# A nanobody against a Flavobacterium nuclear transport factor 2 family protein

The target is a nuclear transport factor 2 family protein from Flavobacterium.

Target sequence: MKSSDTKESSIRAVLTNYFNGIYNGDVPLLQSVFYSQAIIGFDLSGETHFKTLNQYLEGVKNRKSPKELGEEFKMKIISLEIINNTAMAKVQVPIFEYDYYDFLSLIVVDGKWVISNKLASKVN

Starting nanobody, numbered sequentially rather than by an antibody scheme: QVQLQESGGGLVQAGGSLRLSCAASGSIEDVILTTWYRQAPGKQREWVATMLRSGRTKYASSVEGRFTLSRDNAKNTVYLQMNSLKPEDTAVYYCNLATIRDDYWGQGTQVTVSS

In silico complex, binder last:
């Protein structure tokens, strides 16, 4: 049985892969950190929009990445709370000249931590 | 919904200039990136240039120094000024608006550069 320090290390690795997946536009890496049926929600200035994982990944695939556009990597974990095999993370994801904050829900599926839900909002 | 209309393509002699336009209709408040791509017959689509929200631009090395992006926010239009055109610039040029909701594509405009 993993300790809470080991769980935290595993979750931080998933979040690091999430950040690198976004920064590099790395679709296989991004796919690997999500539950296949993850729900991805966006607050677009008060208008709610939801995507499936496949819809989200297609958008990533079809655009130049933050790295390719010369943006600095500024993504970070703000907070992380772990209860047994569930977790909540608040992260900051500054990309494409927008300042996004994400609430990420994580859970263990087949012994592996994955993101089950993403809720993102831009902050001006 | 957003609809895009490219225009400004045509036939030009090598060394000449063209200005392509990409006019958007509908709500564009959530546009993240505006990008031009081009595709020559039998070749893969090639990235040409991208403009970010601030107006900052980035160009493919093959066109840098010759092509310039600009925009007119009152007309919801992005322009690609193409100078010192070469025969290898011959392609269909496509405008893309990337938003959080979707990507939007125009129908393309043909640019033909004769030697």
């Amino acid at each position: 049985m993993k300790s809470s320090d080991t769980k935290e290390s595993s979750i931080r690795a998933v979040l690091t892969n999430y950040f690198n997946g976004i920064y590099n536009g790395d679709v296989p890496l991004l796919q690997s950190v999500f539950y296949s049926q993850a729900i991805i929600g966006f607050d677009l200035s008060g208008e709610t929009h939801f995507k499936t994982l496949n819809q989200y990944l297609e958008g990533v695939k079809n655009r130049k990445s933050p790295k390719e556009l010369g943006e600095e990597f500024k993504m970070k974990i703000i907070s992380l709370e772990i209860i047994n095999n569930t977790a909540m993370a608040k992260v900051q994801v500054p990309i494409f000249e927008y300042d996004y904050y994400d609430f990420l829900s994580l859970i263990v599926v087949d012994g592996k931590w994955v993101i089950s839900n993403k809720l993102a909002s831009k902050v001006n | 919904q957003v609809q895009l209309q490219e225009s400004g393509g045509g036939l030009v002699q090598a060394g000449g200039s063209l200005r392509l336009s990409c006019a958007a209709s509908g709500s564009i408040e959530d546009v993240i990136l505006t990008t031009w791509y081009r595709q020559a017959p039998g070749k893969q689509r090639e990235w040409v240039a991208t403009m970010l929200r601030s107006g900052r631009t980035k160009y493919a090395s093959s066109v840098e120094g010759r092509f310039t992006l600009s925009r007119d926010n009152a007309k919801n239009t992005v322009y690609l000024q193409m100078n010192s055109l070469k025969p290898e610039d011959t392609a269909v040029y496509y405008c893309n608006l990337a938003t959080i909701r979707d990507d939007y594509w125009g129908q393309g405009t043909q640019v033909t550069v004769s030697s």

All structures and changes in binding described here are predicted, not measured.

## CDR2 and the target's Glu97 loop

The first mutant changes the binder's Thr50 to Val, Ser54 to Asn and Arg56 to Tyr. The predicted verdict is a greatly impaired binder. Originally, Thr50 rests against the target's Leu69, Ser54 hydrogen-bonds to its Glu97, and Arg56 engages both. The mutant cannot be placed reliably, so its contacts are unknown, though tyrosine cannot replace arginine's salt bridge to Glu97.

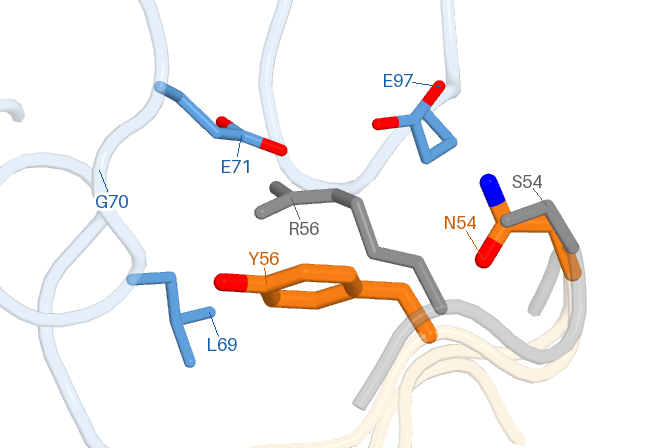
Arg56 to Tyr and Ser54 to Asn near the target's Leu69, Glu71 and Glu97, with old side chains gray, new ones orange and target residues blue. Only one of the repeated predictions is pictured each time, with dashes for its possible hydrogen bonds; the text follows the consensus of the predictions, so the two can differ.

The Leu52 to Arg mutant looks, in prediction, like a much worse binder than the starting design. Leucine lies against the target's Phe96 and Glu97. No dependable complex emerges with arginine, perhaps because a charged group is a poor partner for the phenylalanine.

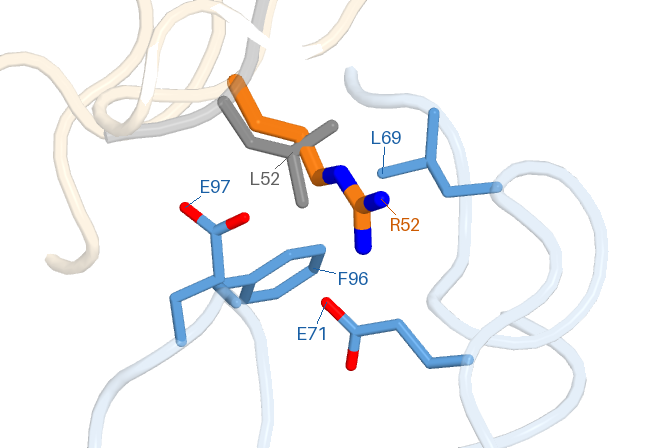
Leu52 to Arg beside the target's Leu69, Glu71, Phe96 and Glu97.

## CDR2 and CDR3 together

With Leu52 to Phe and Ile100 to Arg, the expected effect on affinity is detrimental. Phe52 reaches the target's Leu69 and Glu71 but leaves Phe96. Ile100 sits among the target's Phe42, Leu44 and Tyr100 and bonds through its backbone to Lys51. Of these, arginine keeps only Leu44, gaining a hydrogen bond to Ser45 but approaching the like-charged Lys122.

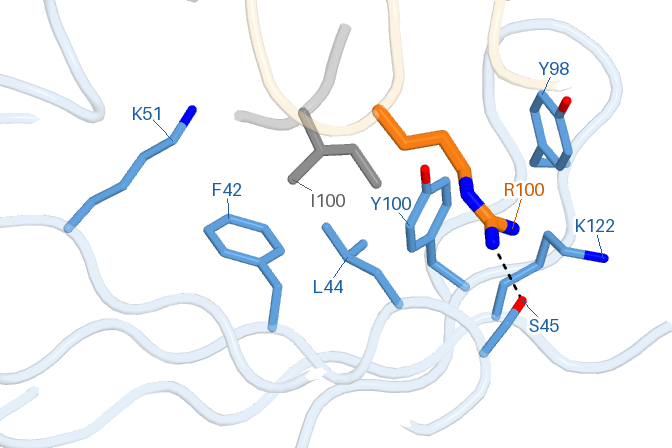
Ile100 to Arg among the target's Phe42, Leu44, Ser45, Tyr100 and Lys122.

As a variant of the starting design, Leu52 to Phe with Ala98 to Asn is predicted to be a stronger binder. The ring now spans the target's Leu69, Glu71, Phe96 and Glu97, while Asn98 meets its Arg63, where alanine has no steady partner. Either substitution could be responsible, and both are carried forward.

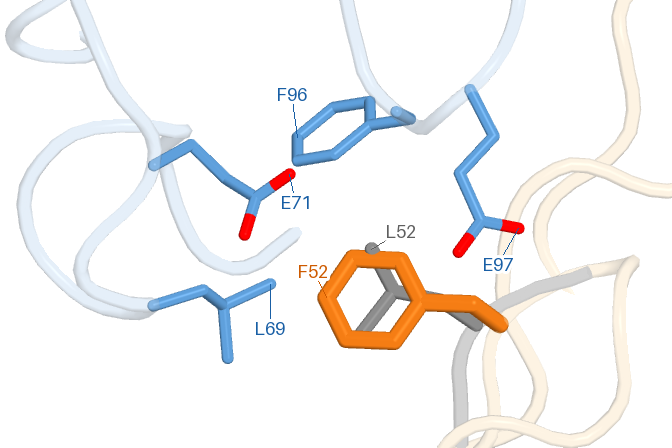
Leu52 to Phe against the target's Leu69, Glu71, Phe96 and Glu97.

Modeling suggests that, upon changing Phe52 to Tyr, the binder gains affinity. The ring keeps its neighbors and adds a hydrogen bond to the target's Glu71, which plausibly outweighs the loss of the binder's Arg56 salt bridge to that residue. This becomes the best design so far.

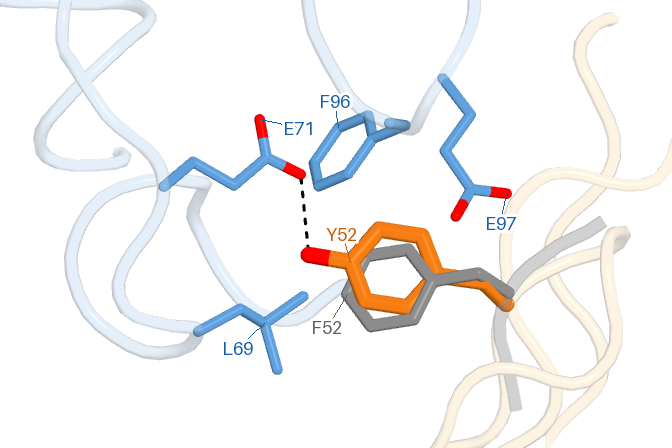
Phe52 to Tyr with the target's Leu69, Glu71, Phe96 and Glu97.

## Charged residues across the binding loops

The next mutant combines Glu29 to Arg, Arg56 to Leu and Asp103 to Gln. Its computed verdict is an impaired binder. Arg29 turns a repulsion from the target's Glu47 into a salt bridge, and Gln103 settles against the target's Asn62, which aspartate only grazes. However, Leu56 gives up the salt bridge to Glu97, and the binder's Asn98 loses a hydrogen bond to the Asn62 backbone. These losses may outweigh the gains.

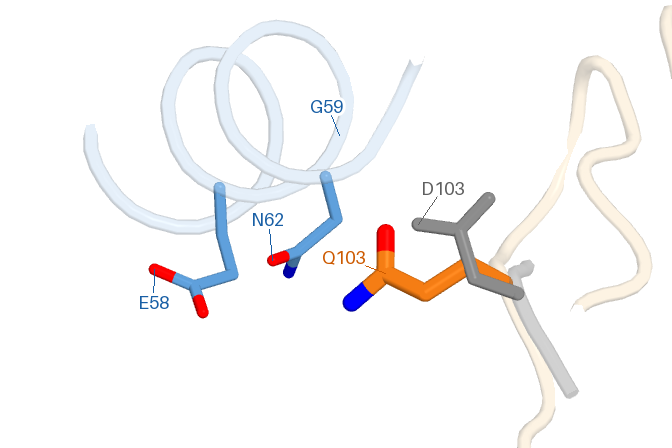
Asp103 to Gln near the target's Glu58, Gly59 and Asn62.

The Ile100 to Lys mutant looks like a far worse binder in the model than the best design so far. In that design, isoleucine touches the target's Phe42, Leu44, Tyr98, Tyr100 and Lys122. Lysine retains only Leu44, and the backbone bond to Lys51 disappears. The binder's CDR1 also loses its links from Asp30 to Lys122 and from Val31 to Tyr98. In this setting, lysine apparently fails to settle into the largely hydrophobic patch.

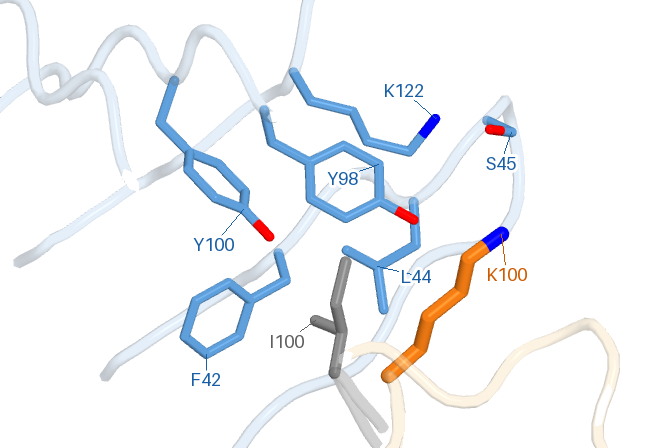
Ile100 to Lys among the target's Phe42, Leu44, Tyr98, Tyr100 and Lys122.

For Tyr52 to Phe with Arg56 to His, the predicted effect on affinity is unfavorable. Removing the hydroxyl removes the bond to the target's Glu71, and histidine offers Glu97 a hydrogen bond in place of a salt bridge. Both plausibly loosen the hold on this acidic loop.

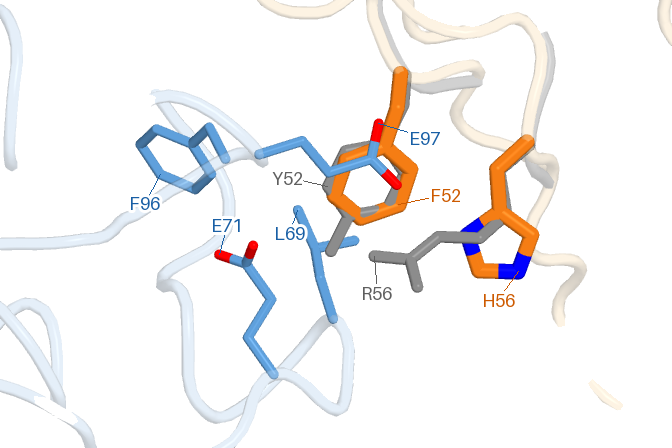
Tyr52 to Phe and Arg56 to His beside the target's Leu69, Glu71, Phe96 and Glu97.

As a variant of the best design so far, Tyr52 to Phe with Arg101 to Asn is expected to bind about equally well. The Glu71 bond is again lost. Arg101 contacts the target's Leu44, Glu47 and His49, whereas asparagine lies against Phe42, Lys51 and Tyr56, bonding to the Tyr56 backbone. The new contacts may offset the losses, but neither substitution is kept.

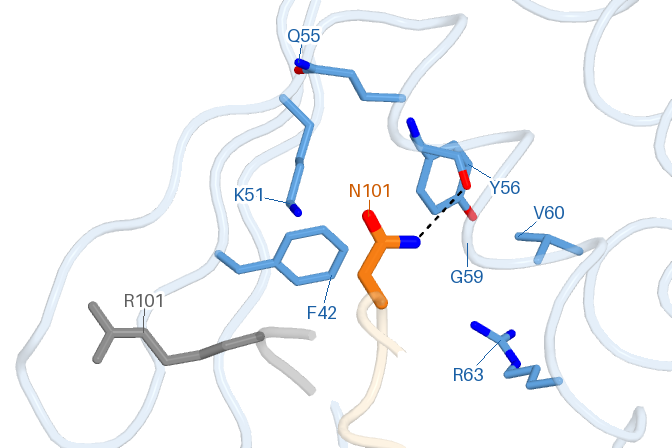
Arg101 to Asn near the target's Phe42, Lys51 and Tyr56, with the old binder laid onto the new pose.

## Binder position 52 and the target's aromatic residues

Modeling suggests that changing Tyr52 to Arg costs the binder affinity. Arginine forms a salt bridge with the target's Glu71 and still touches Leu69 and Glu97, but abandons Phe96. Pairing charges seems not to repay the lost nonpolar contact.

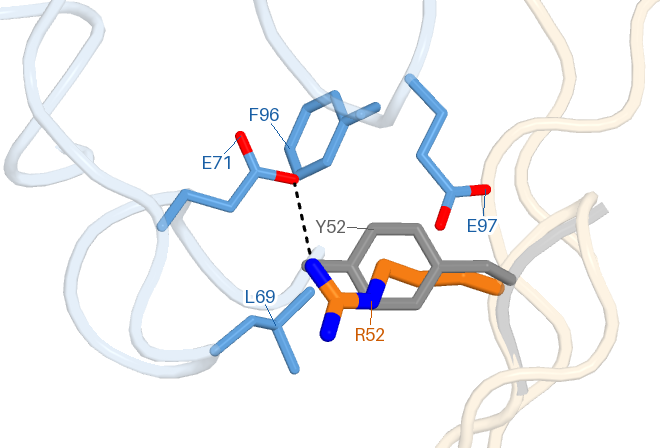
Tyr52 to Arg beside the target's Leu69, Glu71, Phe96 and Glu97.

For Tyr52 to Arg with Ile100 to Met, the predicted verdict is a severely impaired binder. Arg52 pairs with the target's Glu71 and Glu97 but leaves Leu69 and Phe96. Methionine keeps the target's Tyr100 and Lys51 and reaches Phe96, yet loses Phe42 and Leu44. The drop exceeds that for Arg52 alone, suggesting that hydrophobicity is not enough at position 100.

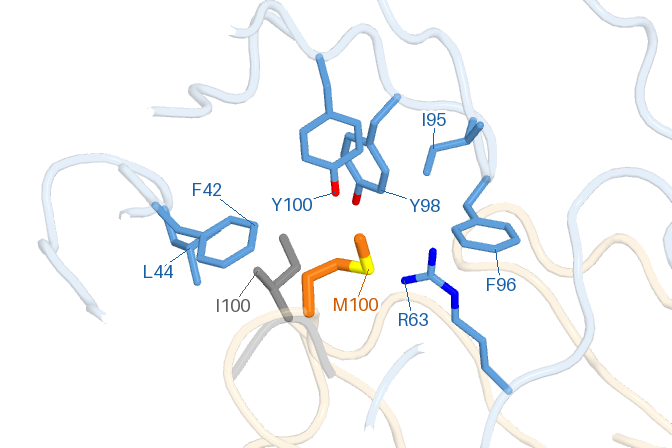
Ile100 to Met among the target's Phe42, Leu44, Phe96, Tyr98 and Tyr100.

The mutant with Ser54 to Arg and Asn98 to Leu looks, by prediction, much worse than the best design so far. Arg54 trades serine's hydrogen bonds to the target's Glu97 for a salt bridge. Leu98 touches the target's Arg63 and Phe96 but cannot reproduce asparagine's bond to the Asn62 backbone. The binder's Ile100 also loses Phe42 and Lys51, so the larger side chains may displace CDR3.

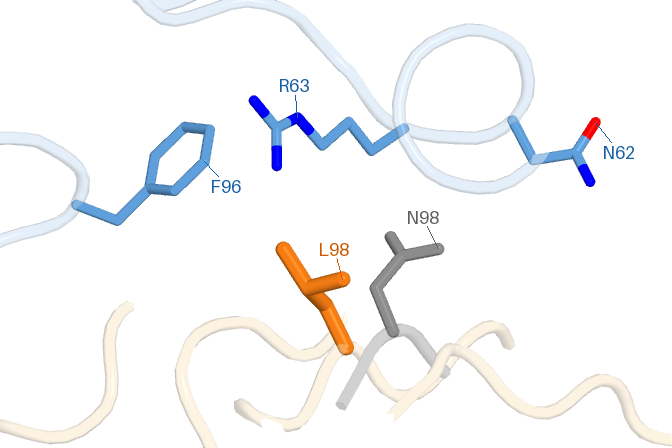
Asn98 to Leu near the target's Asn62, Arg63 and Phe96.

With Tyr52 to Trp and Asp103 to Gln, the computed effect on affinity is strongly detrimental. Tryptophan keeps most of tyrosine's contacts, including a hydrogen bond to the target's Glu71, and glutamine gains contacts with its Gly59 and Asn62. These local changes do not explain the result, although the binder's Asp30 and Val31 lose their links to Lys122 and Tyr98.

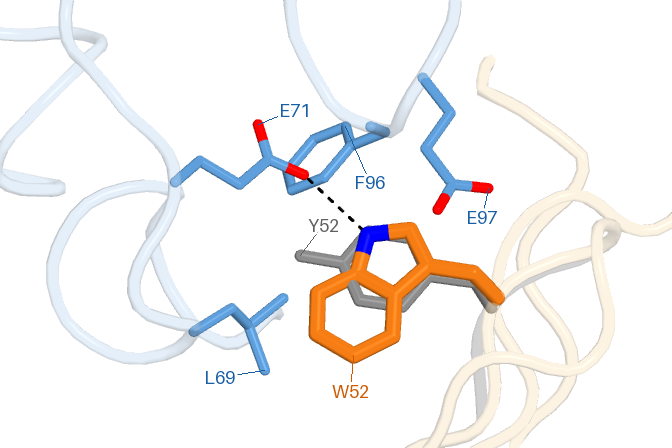
Tyr52 to Trp against the target's Leu69, Glu71, Phe96 and Glu97.

## CDR1 and the neighboring loops

As a variant of the best design so far, Asp30 to His with Thr35 to Asp is predicted to be a far weaker binder. Asp30 touches the target's Leu44 and pairs with its Lys122, while Thr35 only brushes Lys64. The mutant's placement is uncertain. Losing the acidic partner for Lys122 is one possible cause, and putting a charge at position 35 is another.

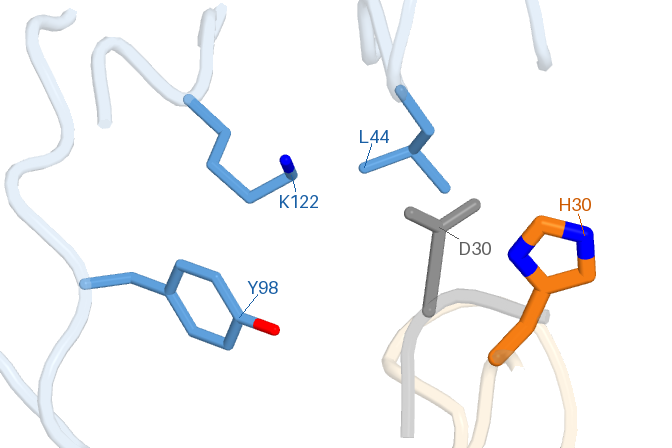
Asp30 to His near the target's Leu44, Tyr98 and Lys122.

Modeling suggests that, with Ile32 to Phe, Thr50 to Lys and Tyr52 to Phe, the binder loses much of its affinity. Ile32 and Thr50 lie against the target's Phe96 and Leu69, respectively, so larger replacements could crowd them. Phe52 is tolerated in earlier mutants, which casts suspicion on the other substitutions, but there is no trustworthy structure to check.

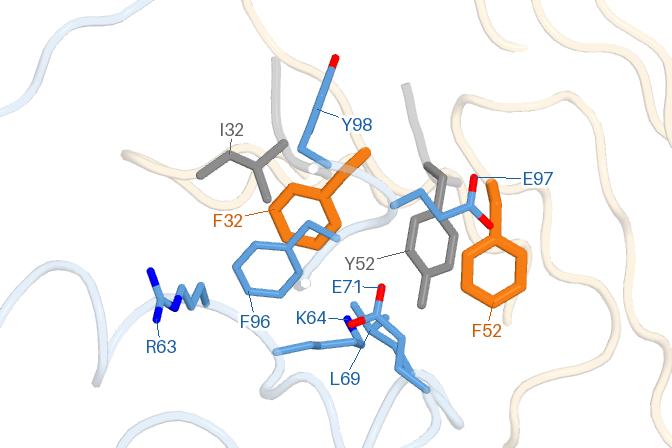
Tyr52 to Phe and Ile32 to Phe near the target's Leu69, Glu71, Phe96, Glu97 and Tyr98.

## CDR3 and its partners across the interface

For Arg101 to Lys, the predicted verdict is an equivalent binder. Lysine preserves the contacts with the target's Leu44 and His49 and the salt bridge to Glu47. Only a hydrogen bond to His49 goes, apparently at little cost. Arginine is retained.

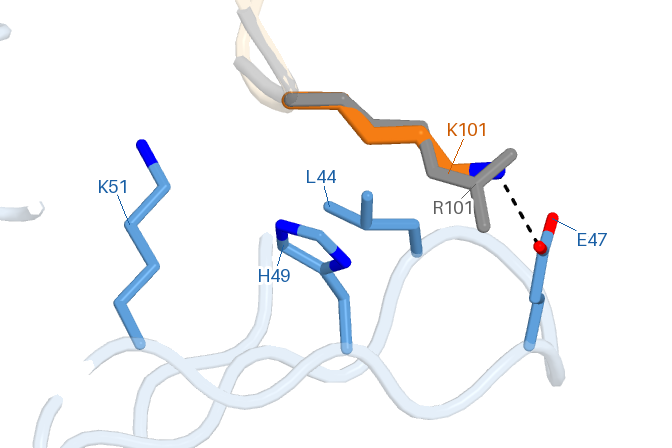
Arg101 to Lys beside the target's Leu44, Glu47, His49 and Lys51.

The mutant with Tyr52 to Arg, Arg53 to Val and Asn98 to Asp looks far worse in the model than the best design so far. Arg52 pairs with the target's Glu71 and Glu97 but again loses Phe96. Val53 still touches the target's Tyr98 but lacks arginine's side-chain bond to the Glu97 backbone. Asp98 exchanges the bond to the target's Asn62 for a salt bridge with Arg63. The added ion pairs seem not to compensate.

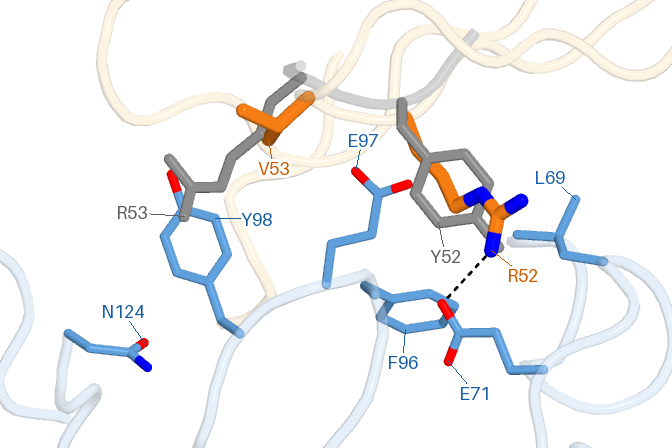
Tyr52 to Arg and Arg53 to Val near the target's Glu71, Phe96, Glu97 and Tyr98.

With Ile32 to Glu, Tyr52 to Leu and Ile100 to Lys, the expected effect on affinity is beneficial. Glu32 keeps isoleucine's contact with the target's Phe96, adds Tyr98 and hydrogen-bonds to Tyr100. Leu52 gives up Leu69 and the Glu71 hydrogen bond but still touches Glu71, Phe96 and Glu97. Lys100 now holds the target's Phe42, Leu44, Tyr100 and Lys51, despite the like-charged Arg63 nearby.

Because Lys100 alone is predicted to be very damaging, its effect appears to depend on its companions. Glu32 may help balance its charge, although no mutant isolates that contribution. All three substitutions are kept.

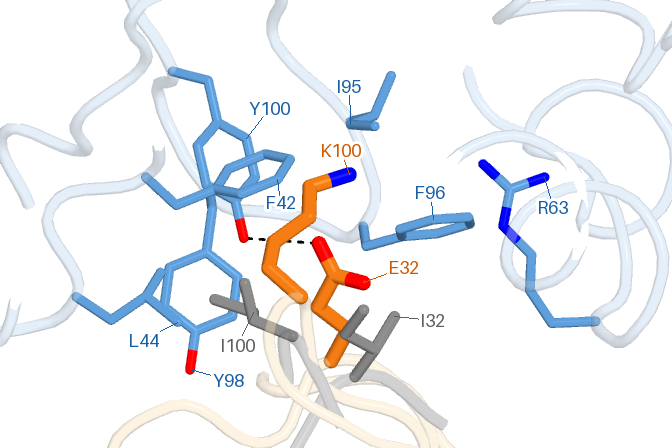
Ile100 to Lys and Ile32 to Glu among the target's Phe42, Leu44, Arg63, Phe96, Tyr98 and Tyr100.

## The complete interface

This last mutant is the best design overall, with a confidently modeled interface and predicted binding far better than at the start. It carries Ile32 to Glu, Ala98 to Asn and Ile100 to Lys, with position 52 back at leucine.

Final sequence: QVQLQESGGGLVQAGGSLRLSCAASGSIEDVELTTWYRQAPGKQREWVATMLRSGRTKYASSVEGRFTLSRDNAKNTVYLQMNSLKPEDTAVYYCNLNTKRDDYWGQGTQVTVSS

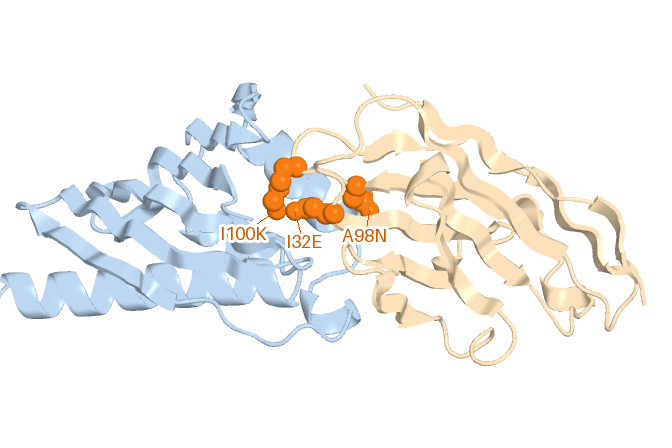
The final complex, with the target pale blue, the binder pale orange and side chains that differ from the start as orange spheres.

The predictions favor a CDR2 that covers the target's Phe96 and bonds to its Glu97. Binder position 52 suits leucine, phenylalanine or tyrosine, with tyrosine preferred to phenylalanine in direct comparison. Every mutant with arginine there fares worse. Thr50, Arg53, Ser54 and Arg56 are best preserved, though they are replaced only in combinations.

In CDR1, the favored arrangement has Asp30 facing the target's Lys122 and Glu32 bonding to its Tyr100. In CDR3, position 100 needs a side chain that stays against the target's Phe42, Leu44 and Tyr100: isoleucine, or lysine when accompanied by Glu32 and Leu52. Asn98 is carried along but has no steady contact in the final complex, and position 101 tolerates arginine or lysine. Above all, the predictions discourage gaining a salt bridge at the expense of nonpolar contact or established hydrogen bonds.